The starting design is an 89-residue minibinder that rests two helices and their neighbouring loops against its target, the molybdenum cofactor carrier from Planctomycetia.

Target sequence: MRLVRVISGGQTGADRAALVAAKAAGLATGGWMPKGFLAHDGERPEFASLYGLREHESPRYPPRTALNVKESDATLRFATDWASPGEALTLKMIERYGRPHLDVTPGRGETVATVVEWLRHHDPHVLNVAGNSERTSPGIEAFVTAFLADVFAQLVRPI

Starting design: QEPMSEEEVELFLDVLDLDDVGKMNFDDDFFKEFGYNSADDFVSGVQPEYAGRLKKRYSKIANNPKNPAKVRKNAQKVADKLAKKAAEQ

In silico complex, binder last:
């Protein structure tokens, strides 16, 4: 297994869950945030040392979203609203940079085993995690944290 | 707020070219997802030399009868604001 780093945009929801779950699993973390380490719940400059996140020169979300897709080998997405503007941008960047992606809708039957098999197949060195913010999809952060904890626990175990 | 760079304008134009654009409402909540406080905040950050390109894309959305009426109405409102911004040159 070649996965060593999980990156995200540091936003509430799927982004934050990925950092929490990856760090708890002993994976390295990273990613780009807007200038000021902006997220919906305020500025998070502590994420530089805690998760290795870096600050983009723009205070807007789109430039750092583009970089997180570009600087990863694959993108895993979690959302209940796939038409939201953030997910639309992420999909455009996935297509532009030719990255494999997998979409998981909580409550739709996508399983931990499905995601583990996808990760083993693509064998990414750096995984980008994206998806809805907690504002767009209340409860998604807790769901994704638990879901990814199970994924990473299975992934780091020898078969 | 800092004005949008040309690169940021291009990323926004990319969103407006998506097949799913008819599912976007272009209200204040839409712009908040990109780090703006409102549609007015978005327009205020657009330099006049880029306003015409953005206006054209919002007008295309507003004039496409396959888009829902709410999407077309809100896109037209943004296009009108951008037209005023472009005239400030």
């Amino acid at each position: 297994m070649r996965l060593v780093r999980v990156i995200s945009g540091g936003q509430t929801g799927a982004d934050r869950a990925a950092l929490v779950a990856a760090k708890a699993a002993g994976l390295a973390t990273g990613g780009w945030m807007p200038k000021g380490f902006l997220a919906h719940d305020g500025e998070r400059p502590e994420f530089a040392s805690l998760y290795g996140l870096r600050e983009h020169e723009s205070p807007r979300y789109p430039p750092r979203t583009a970089l997180n897709v570009k600087e990863s080998d694959a993108t895993l997405r979690f959302a209940t609203d796939w038409a939201s503007p953030g997910e639309a941008l992420t999909l455009k960047m996935i297509e532009r940079y030719g990255r494999p992606h997998l979409d998981v809708t909580p409550g739709r039957g996508e399983t931990v085993a499905t995601v583990v098999e996808w990760l083993r197949h693509h064998d990414p060195h750096v995984l980008n995690v994206a998806g809805n913010s907690e504002r767009t999809s209340p409860g998604i952060e807790a769901f994704v944290t638990a879901f990814l904890a199970d994924v990473f626990a299975q992934l780091v175990r020898p078969i | 707020q800092e004005p949008m760079s040309e690169e940021e304008v291009e990323l926004f134009l990319d969103v407006l070219d998506l097949d799913d654009v008819g599912k976007m409402n272009f209200d204040d909540d839409f712009f908040k997802e990109f780090g703006y406080n409102s549609a007015d905040d978005f327009v205020s950050g657009v330099q006049p030399e880029y306003a015409g390109r953005l206006k054209k894309r919002y007008s295309k959305i507003a004039n496409n009868p396959k888009n829902p009426a709410k999407v077309r109405k809100n896109a037209q409102k943004v296009a009108d604001k951008l037209a005023k911004k472009a005239a400030e040159q």

The binder's first helix sets Glu8 beside target Ser58 and Arg60, Leu11 and Val15 on a nonpolar patch that includes target Pro62, Leu89 and Met93, and Asp14 against target Arg96. Its second helix gathers Phe30, Glu33 and Phe34 around target Pro85.

Every structure here, and every gain, loss or tie, is computed rather than measured. Each variant is built on and compared with the reference, meaning the best design so far.

Does K32Q+F34L make the binder stick better to the target?

Prediction: Yes, it improves binding. In the binder's second helix, Leu34 keeps the phenylalanine's backbone hydrogen bond with target Tyr61 and its contacts with Pro62 and Pro85, but leaves Leu89. Binder Gln32, like the lysine, only grazes the target. Leucine may fit more easily between the prolines, though neither swap can be credited alone. Both enter the reference.

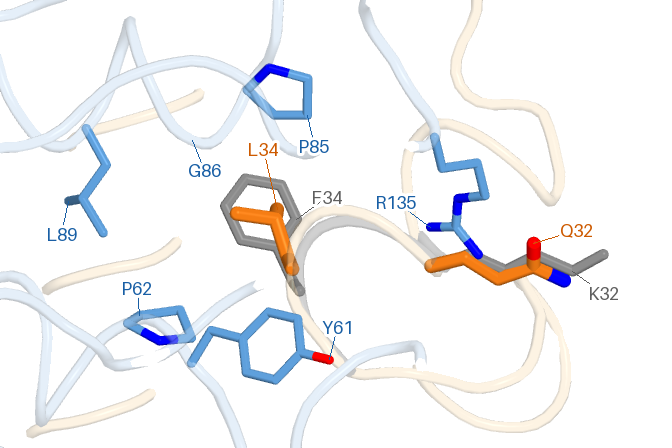
K32Q+F34L near target Tyr61, Pro62, Pro85, Leu89 and Arg135, with old side chains gray, new ones orange and target residues blue. Throughout, dashed lines are the polar contacts of just the one model drawn; some don't hold up in repeat predictions, and the text doesn't count them.

Would the Q32E+Y36F variant bind more weakly than the reference, or more strongly?

Prediction: Probably neither; they are roughly equal. Binder Glu32 gains a salt bridge with target Arg135, while loop residue Phe36 lies against target Arg60 as the tyrosine did. The tyrosine's hydroxyl seems dispensable, and the added bridge brings no evident benefit. The reference stays.

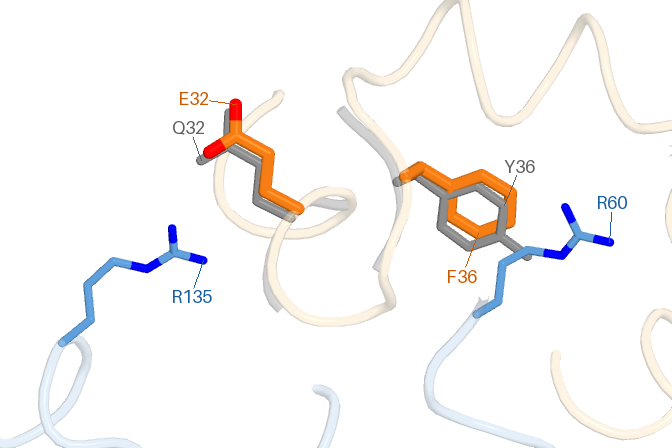
Q32E+Y36F with target Arg60 and Arg135.

Hypothetically, would D14Y make binding worse or better?

Prediction: Worse. On the binder's first helix, Asp14 lies against target Lys92 and forms a salt bridge with Arg96. Tyrosine keeps the lysine contact and reaches target Met93, but that apparently cannot repay the lost charge pair. Asp14 is retained.

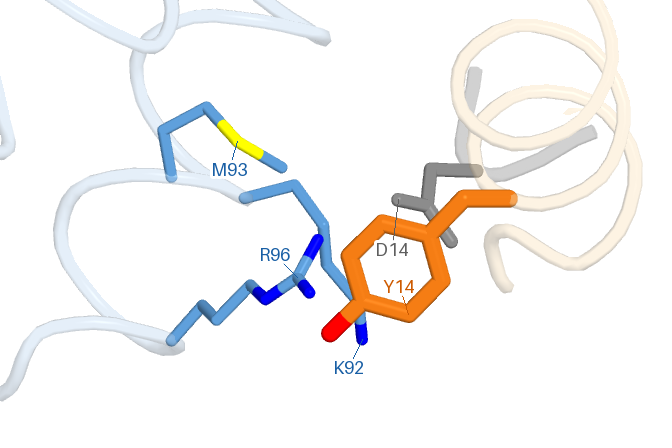
D14Y with target Lys92, Met93 and Arg96.

Claim: Q32E alone gives a better binder than the reference. Agree or disagree?

Prediction: Disagree; it is about equal. Binder Glu32 again pairs with target Arg135, which the glutamine only brushed, but binder Glu33 loses its own bridge to that arginine. The neighbours appear to trade a partner, and the swap is set aside.

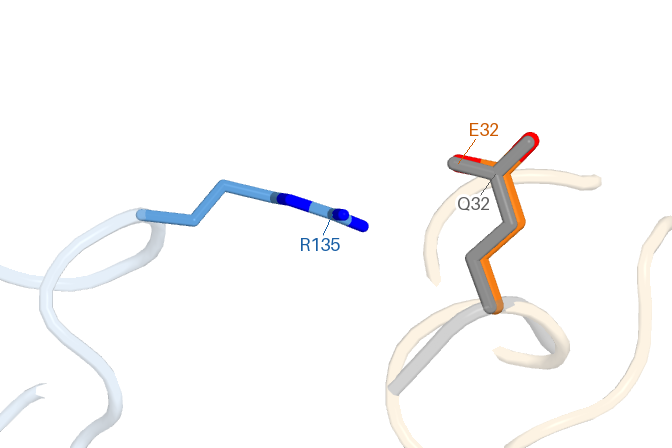
Q32E with target Arg135.

Does E8S help the binder hold the target?

Prediction: No, it makes binding worse. From the first helix, binder Glu8 hydrogen-bonds to target Ser58, forms a salt bridge with Arg60 and leans on Pro63. Short, uncharged serine keeps only a faint touch on the proline, suggesting that reach and negative charge matter here. Glu8 stays.

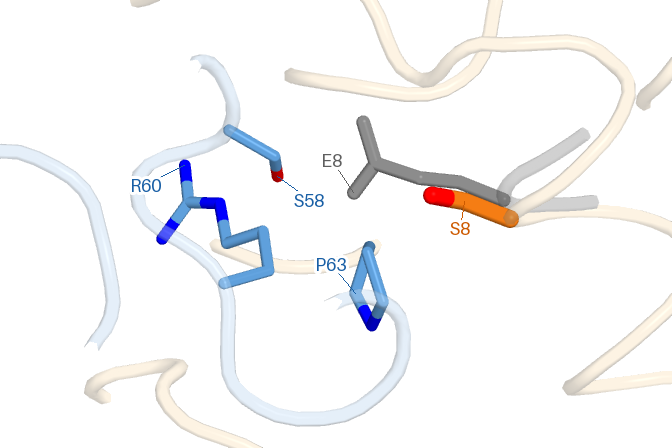
E8S with target Ser58, Arg60 and Pro63.

Would P3R+M4W make binding weaker or stronger?

Prediction: Weaker, most likely. In the binder's opening loop, Trp4 settles against target Arg60, which methionine hardly reached. However, Arg3 makes no lasting contact, and binder positions 2 and 3 both lose their backbone hydrogen bonds to Arg60. Replacing a rigid proline with a positive residue may unsettle the loop, though the bulky tryptophan could also be responsible. Neither is kept.

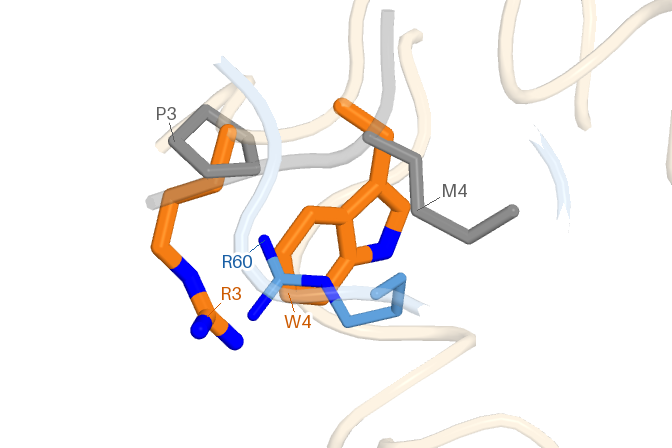
P3R+M4W with target Arg60.

Suppose the binder carried E2D: would it bind worse or better?

Prediction: Neither better nor worse. Binder Asp2 preserves the loop's backbone hydrogen bond to target Arg60 and adds a salt bridge with target Lys35. Charge pairs on a flexible end often earn little because water competes for both partners, which may apply here. The reference is unchanged.

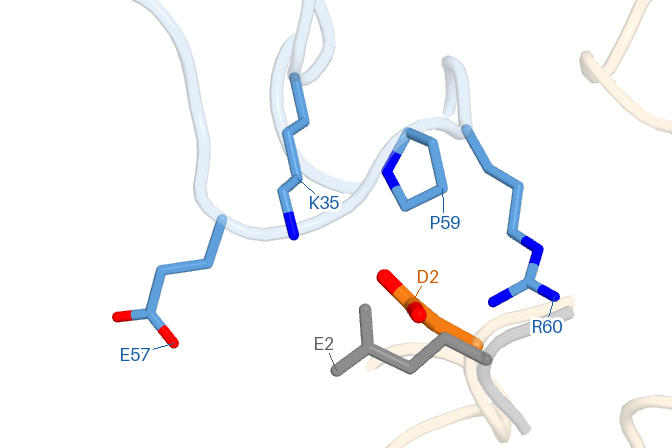
E2D with target Lys35, Glu57, Pro59 and Arg60.

Claim: the E2I+D20V variant outperforms the reference. Agree or disagree?

Prediction: Agree, it binds better. Binder Ile2 keeps the backbone bond to target Arg60 and adds nonpolar contact with Lys35 and Pro59. In another binder loop, Val20 skims target Ala83 and Ala88, where aspartate had no stable contact. The contacts point more toward isoleucine, but the swaps come together, and both join the reference.

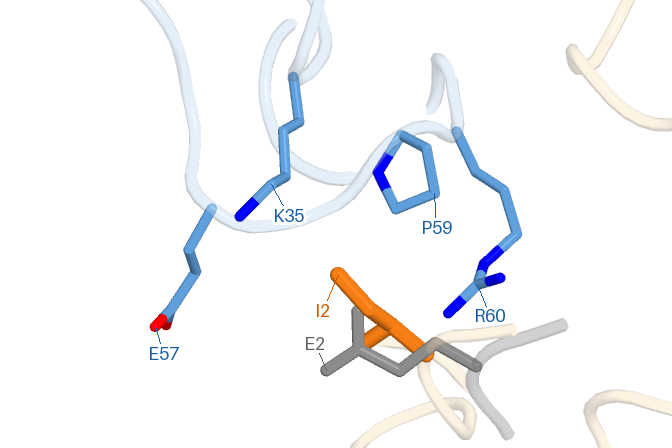
E2I with target Lys35, Glu57, Pro59 and Arg60.

In your view, does N37K tighten binding?

Prediction: No, binding stays roughly where it was. Neither asparagine nor lysine at this binder loop position engages the target consistently, so the new charge presumably has little to act on. Asn37 remains.

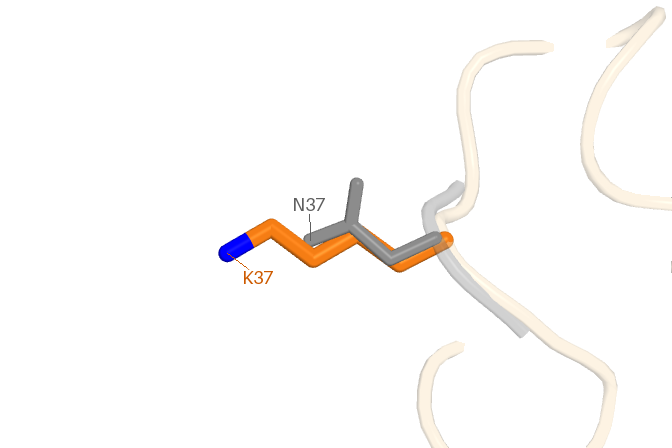
N37K, with no target residue near enough to draw.

Would the E33V+L34V variant be a weaker binder than the reference, or a stronger one?

Prediction: Weaker, most likely. Both valines touch target Pro85, but binder position 33 loses its hydrogen bonds to target Ser133 and Thr136. Binder position 34 reaches target Leu89 while giving up Pro62 and the backbone bond with Tyr61. Valine branches close to the backbone and suits helices poorly, so the second helix may shift. The pair is dropped.

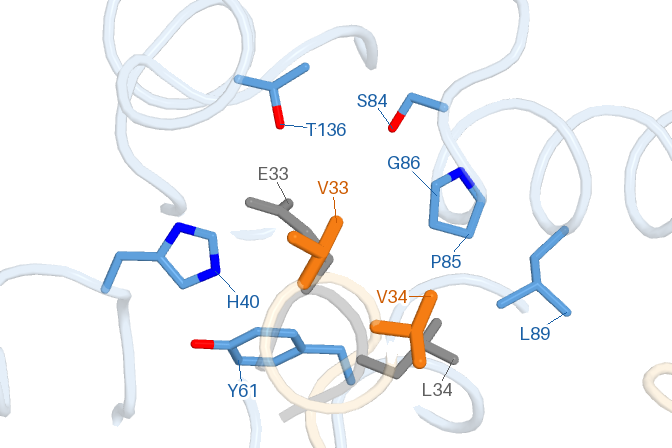
E33V+L34V with target Tyr61, Pro85, Leu89 and Thr136.

Hypothetically, would E8K leave binding worse or better?

Prediction: Far worse. Binder Glu8 engages target Ser58, Arg60 and Pro63, whereas with lysine the binder cannot be placed reliably at all. Repulsion from Arg60 is a plausible cause, and would explain why reversing the charge costs more than removing it with serine. The reference stands.

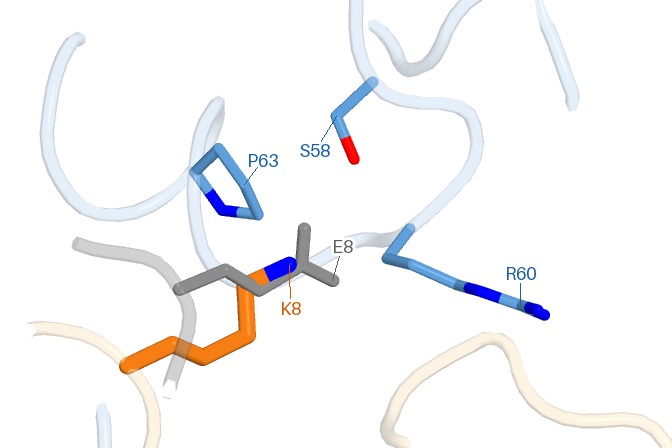
E8K with target Ser58, Arg60 and Pro63.

Claim: I2K+D14Y improves on the reference. Agree or disagree?

Prediction: Disagree; it binds far worse. Binder Lys2 keeps the backbone bond to target Arg60 but loses isoleucine's contacts with Lys35 and Pro59. Binder Tyr14 lies against target Lys92, Met93 and Arg96, with a hydrogen bond replacing the salt bridge. D14Y alone cost less on an earlier reference, so I2K probably adds to the damage. Neither is carried forward.

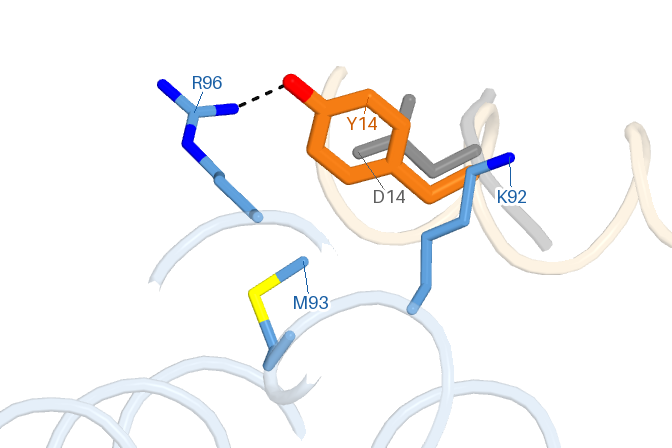
D14Y with target Lys92, Met93 and Arg96.

Does E8R+E33H make the binder stick better?

Prediction: No, it makes binding much worse. The binder loses the acid facing target Arg60 and the one bonded to target Ser133 and Thr136, and no dependable bound arrangement emerges. The resemblance to E8K implicates positive charge at position 8, though histidine's share is unknown. Both glutamates stay.

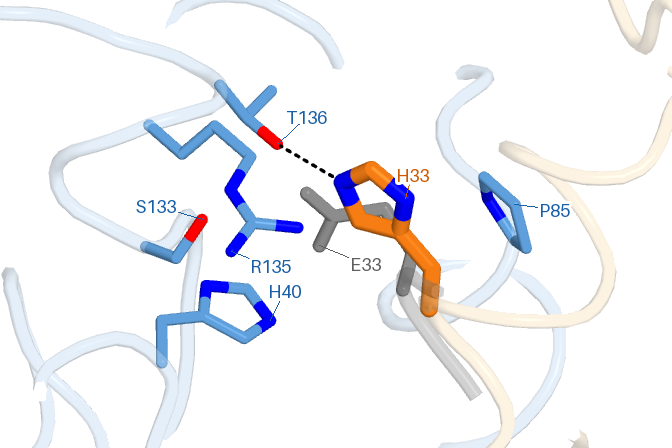
E33H with target His40, Pro85, Ser133, Arg135 and Thr136.

Would binding be weaker or stronger with L11A+D14I?

Prediction: Much weaker, most likely. Binder Leu11 nestles among target Pro62, Ala66, Leu89 and Met93, while alanine scarcely reaches the last two. Binder Ile14 still meets target Lys92 but cannot form a salt bridge with Arg96. The first helix seems to lose a nonpolar anchor and a charge pair at once, and their costs cannot be separated. The variant is discarded.

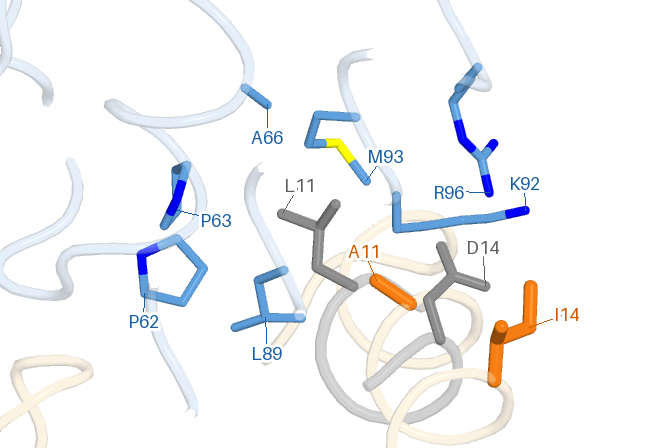
L11A+D14I with target Pro62, Ala66, Leu89, Lys92, Met93 and Arg96.

If the binder carried V20A+E33D, would it bind worse or better?

Prediction: Neither. Binder Ala20, like valine, makes only glancing contact with target Ala83. Binder Asp33 stays against target Pro85 and exchanges the hydrogen bonds to Ser133 and Thr136 for one to the backbone of Gly86. The shorter acid seems to find an adequate substitute, and the reference holds.

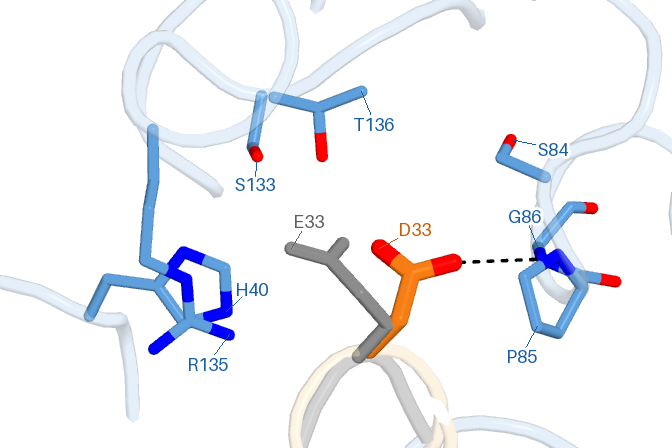
E33D with target Pro85, Gly86, Ser133 and Thr136.

Claim: the V20D+E33D variant is a better binder than the reference. Agree or disagree?

Prediction: Disagree; it is about equal. Binder Asp33 again bonds to target Gly86, while Asp20 gives up valine's light contacts. Position 20 thus appears tolerant, which indirectly favors Ile2 as the source of the E2I+D20V gain. Neither swap is adopted.

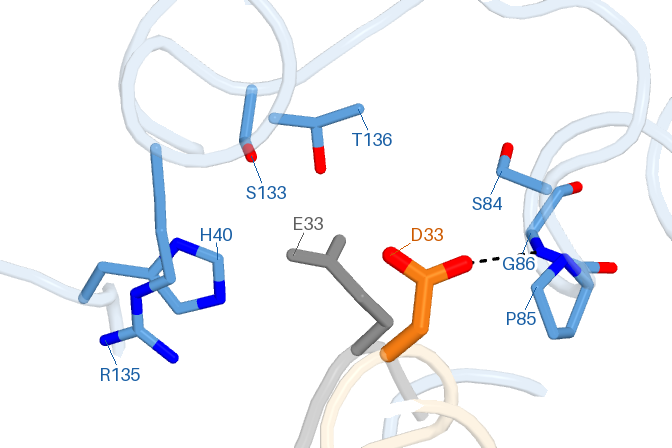
E33D with target Pro85, Gly86, Ser133 and Thr136.

Does L34E give the binder a firmer hold?

Prediction: No, it makes binding worse. Binder Glu34 stays on target Pro85 and hydrogen-bonds to the Gly86 backbone, but loses leucine's contact with Pro62 and its backbone bond with Tyr61. A charged group probably suits this proline-lined spot poorly. Leu34 is kept.

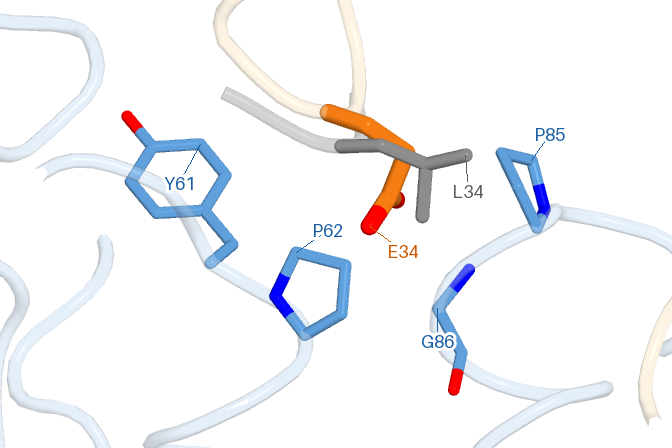
L34E with target Tyr61, Pro62, Pro85 and Gly86.

Would the L18S variant bind more weakly than the reference, or more strongly?

Prediction: Much more strongly, most likely. In the loop after the first helix, binder Leu18 rests on target Ala88 and Lys92, which serine only brushes. Meanwhile, binder Val15 gains contact with target Pro85. A smaller residue may let the helix settle closer, but the contacts do not explain so large a gain. This variant becomes the reference.

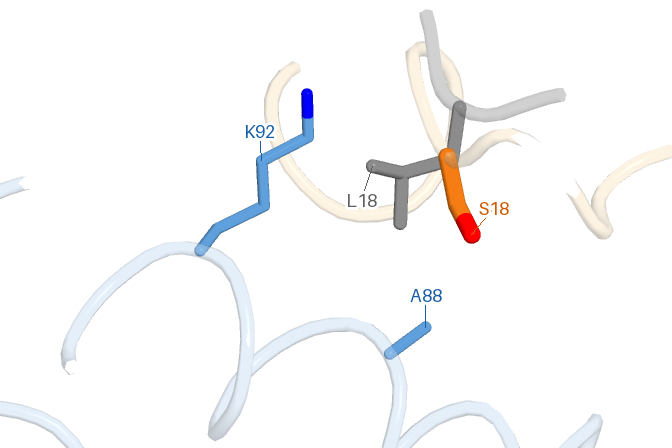
L18S with target Ala88 and Lys92.

The best design overall carries E2I+L18S+D20V+K32Q+F34L. Its interface is modelled with confidence, and it is predicted to bind far better than the starting design.

Final design: QIPMSEEEVELFLDVLDSDVVGKMNFDDDFFQELGYNSADDFVSGVQPEYAGRLKKRYSKIANNPKNPAKVRKNAQKVADKLAKKAAEQ

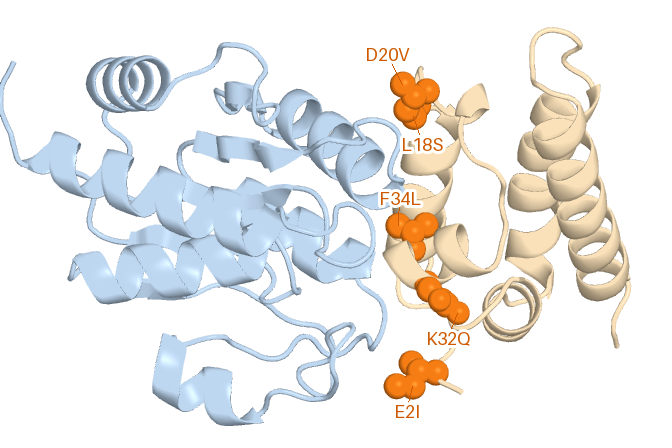
The final complex, with the target pale blue, the binder pale orange and side chains that differ from the start as orange spheres.

For this target, the predictions favor a first helix with a nonpolar middle flanked by acids. Binder Glu8 faces target Ser58 and Arg60, and binder Asp14 pairs with target Arg96. Between them, binder Leu11, helped by Val15, covers the patch around target Pro62, Leu89 and Met93. On the binder's second helix, they favor an acid of either length at 33 and leucine at 34, where the backbone bonds to target Tyr61. In the binder's loops, they favor nonpolar isoleucine at 2, a retained Pro3 with its backbone bonded to target Arg60, and small, polar serine over leucine at 18. Binder positions 20, 32, 36 and 37 appear tolerant of the swaps tried.

The predictions argue most strongly against positive charge at binder position 8, and against losing the acid at 14 together with the nonpolar side chain at 2 or 11. They also disfavor serine at 8, tyrosine at 14, glutamate at 34, paired valines at 33 and 34, and Arg3 with Trp4. Extra salt bridges at the rim bring no clear computed gain, so preserving those of Glu8 and Asp14 comes first.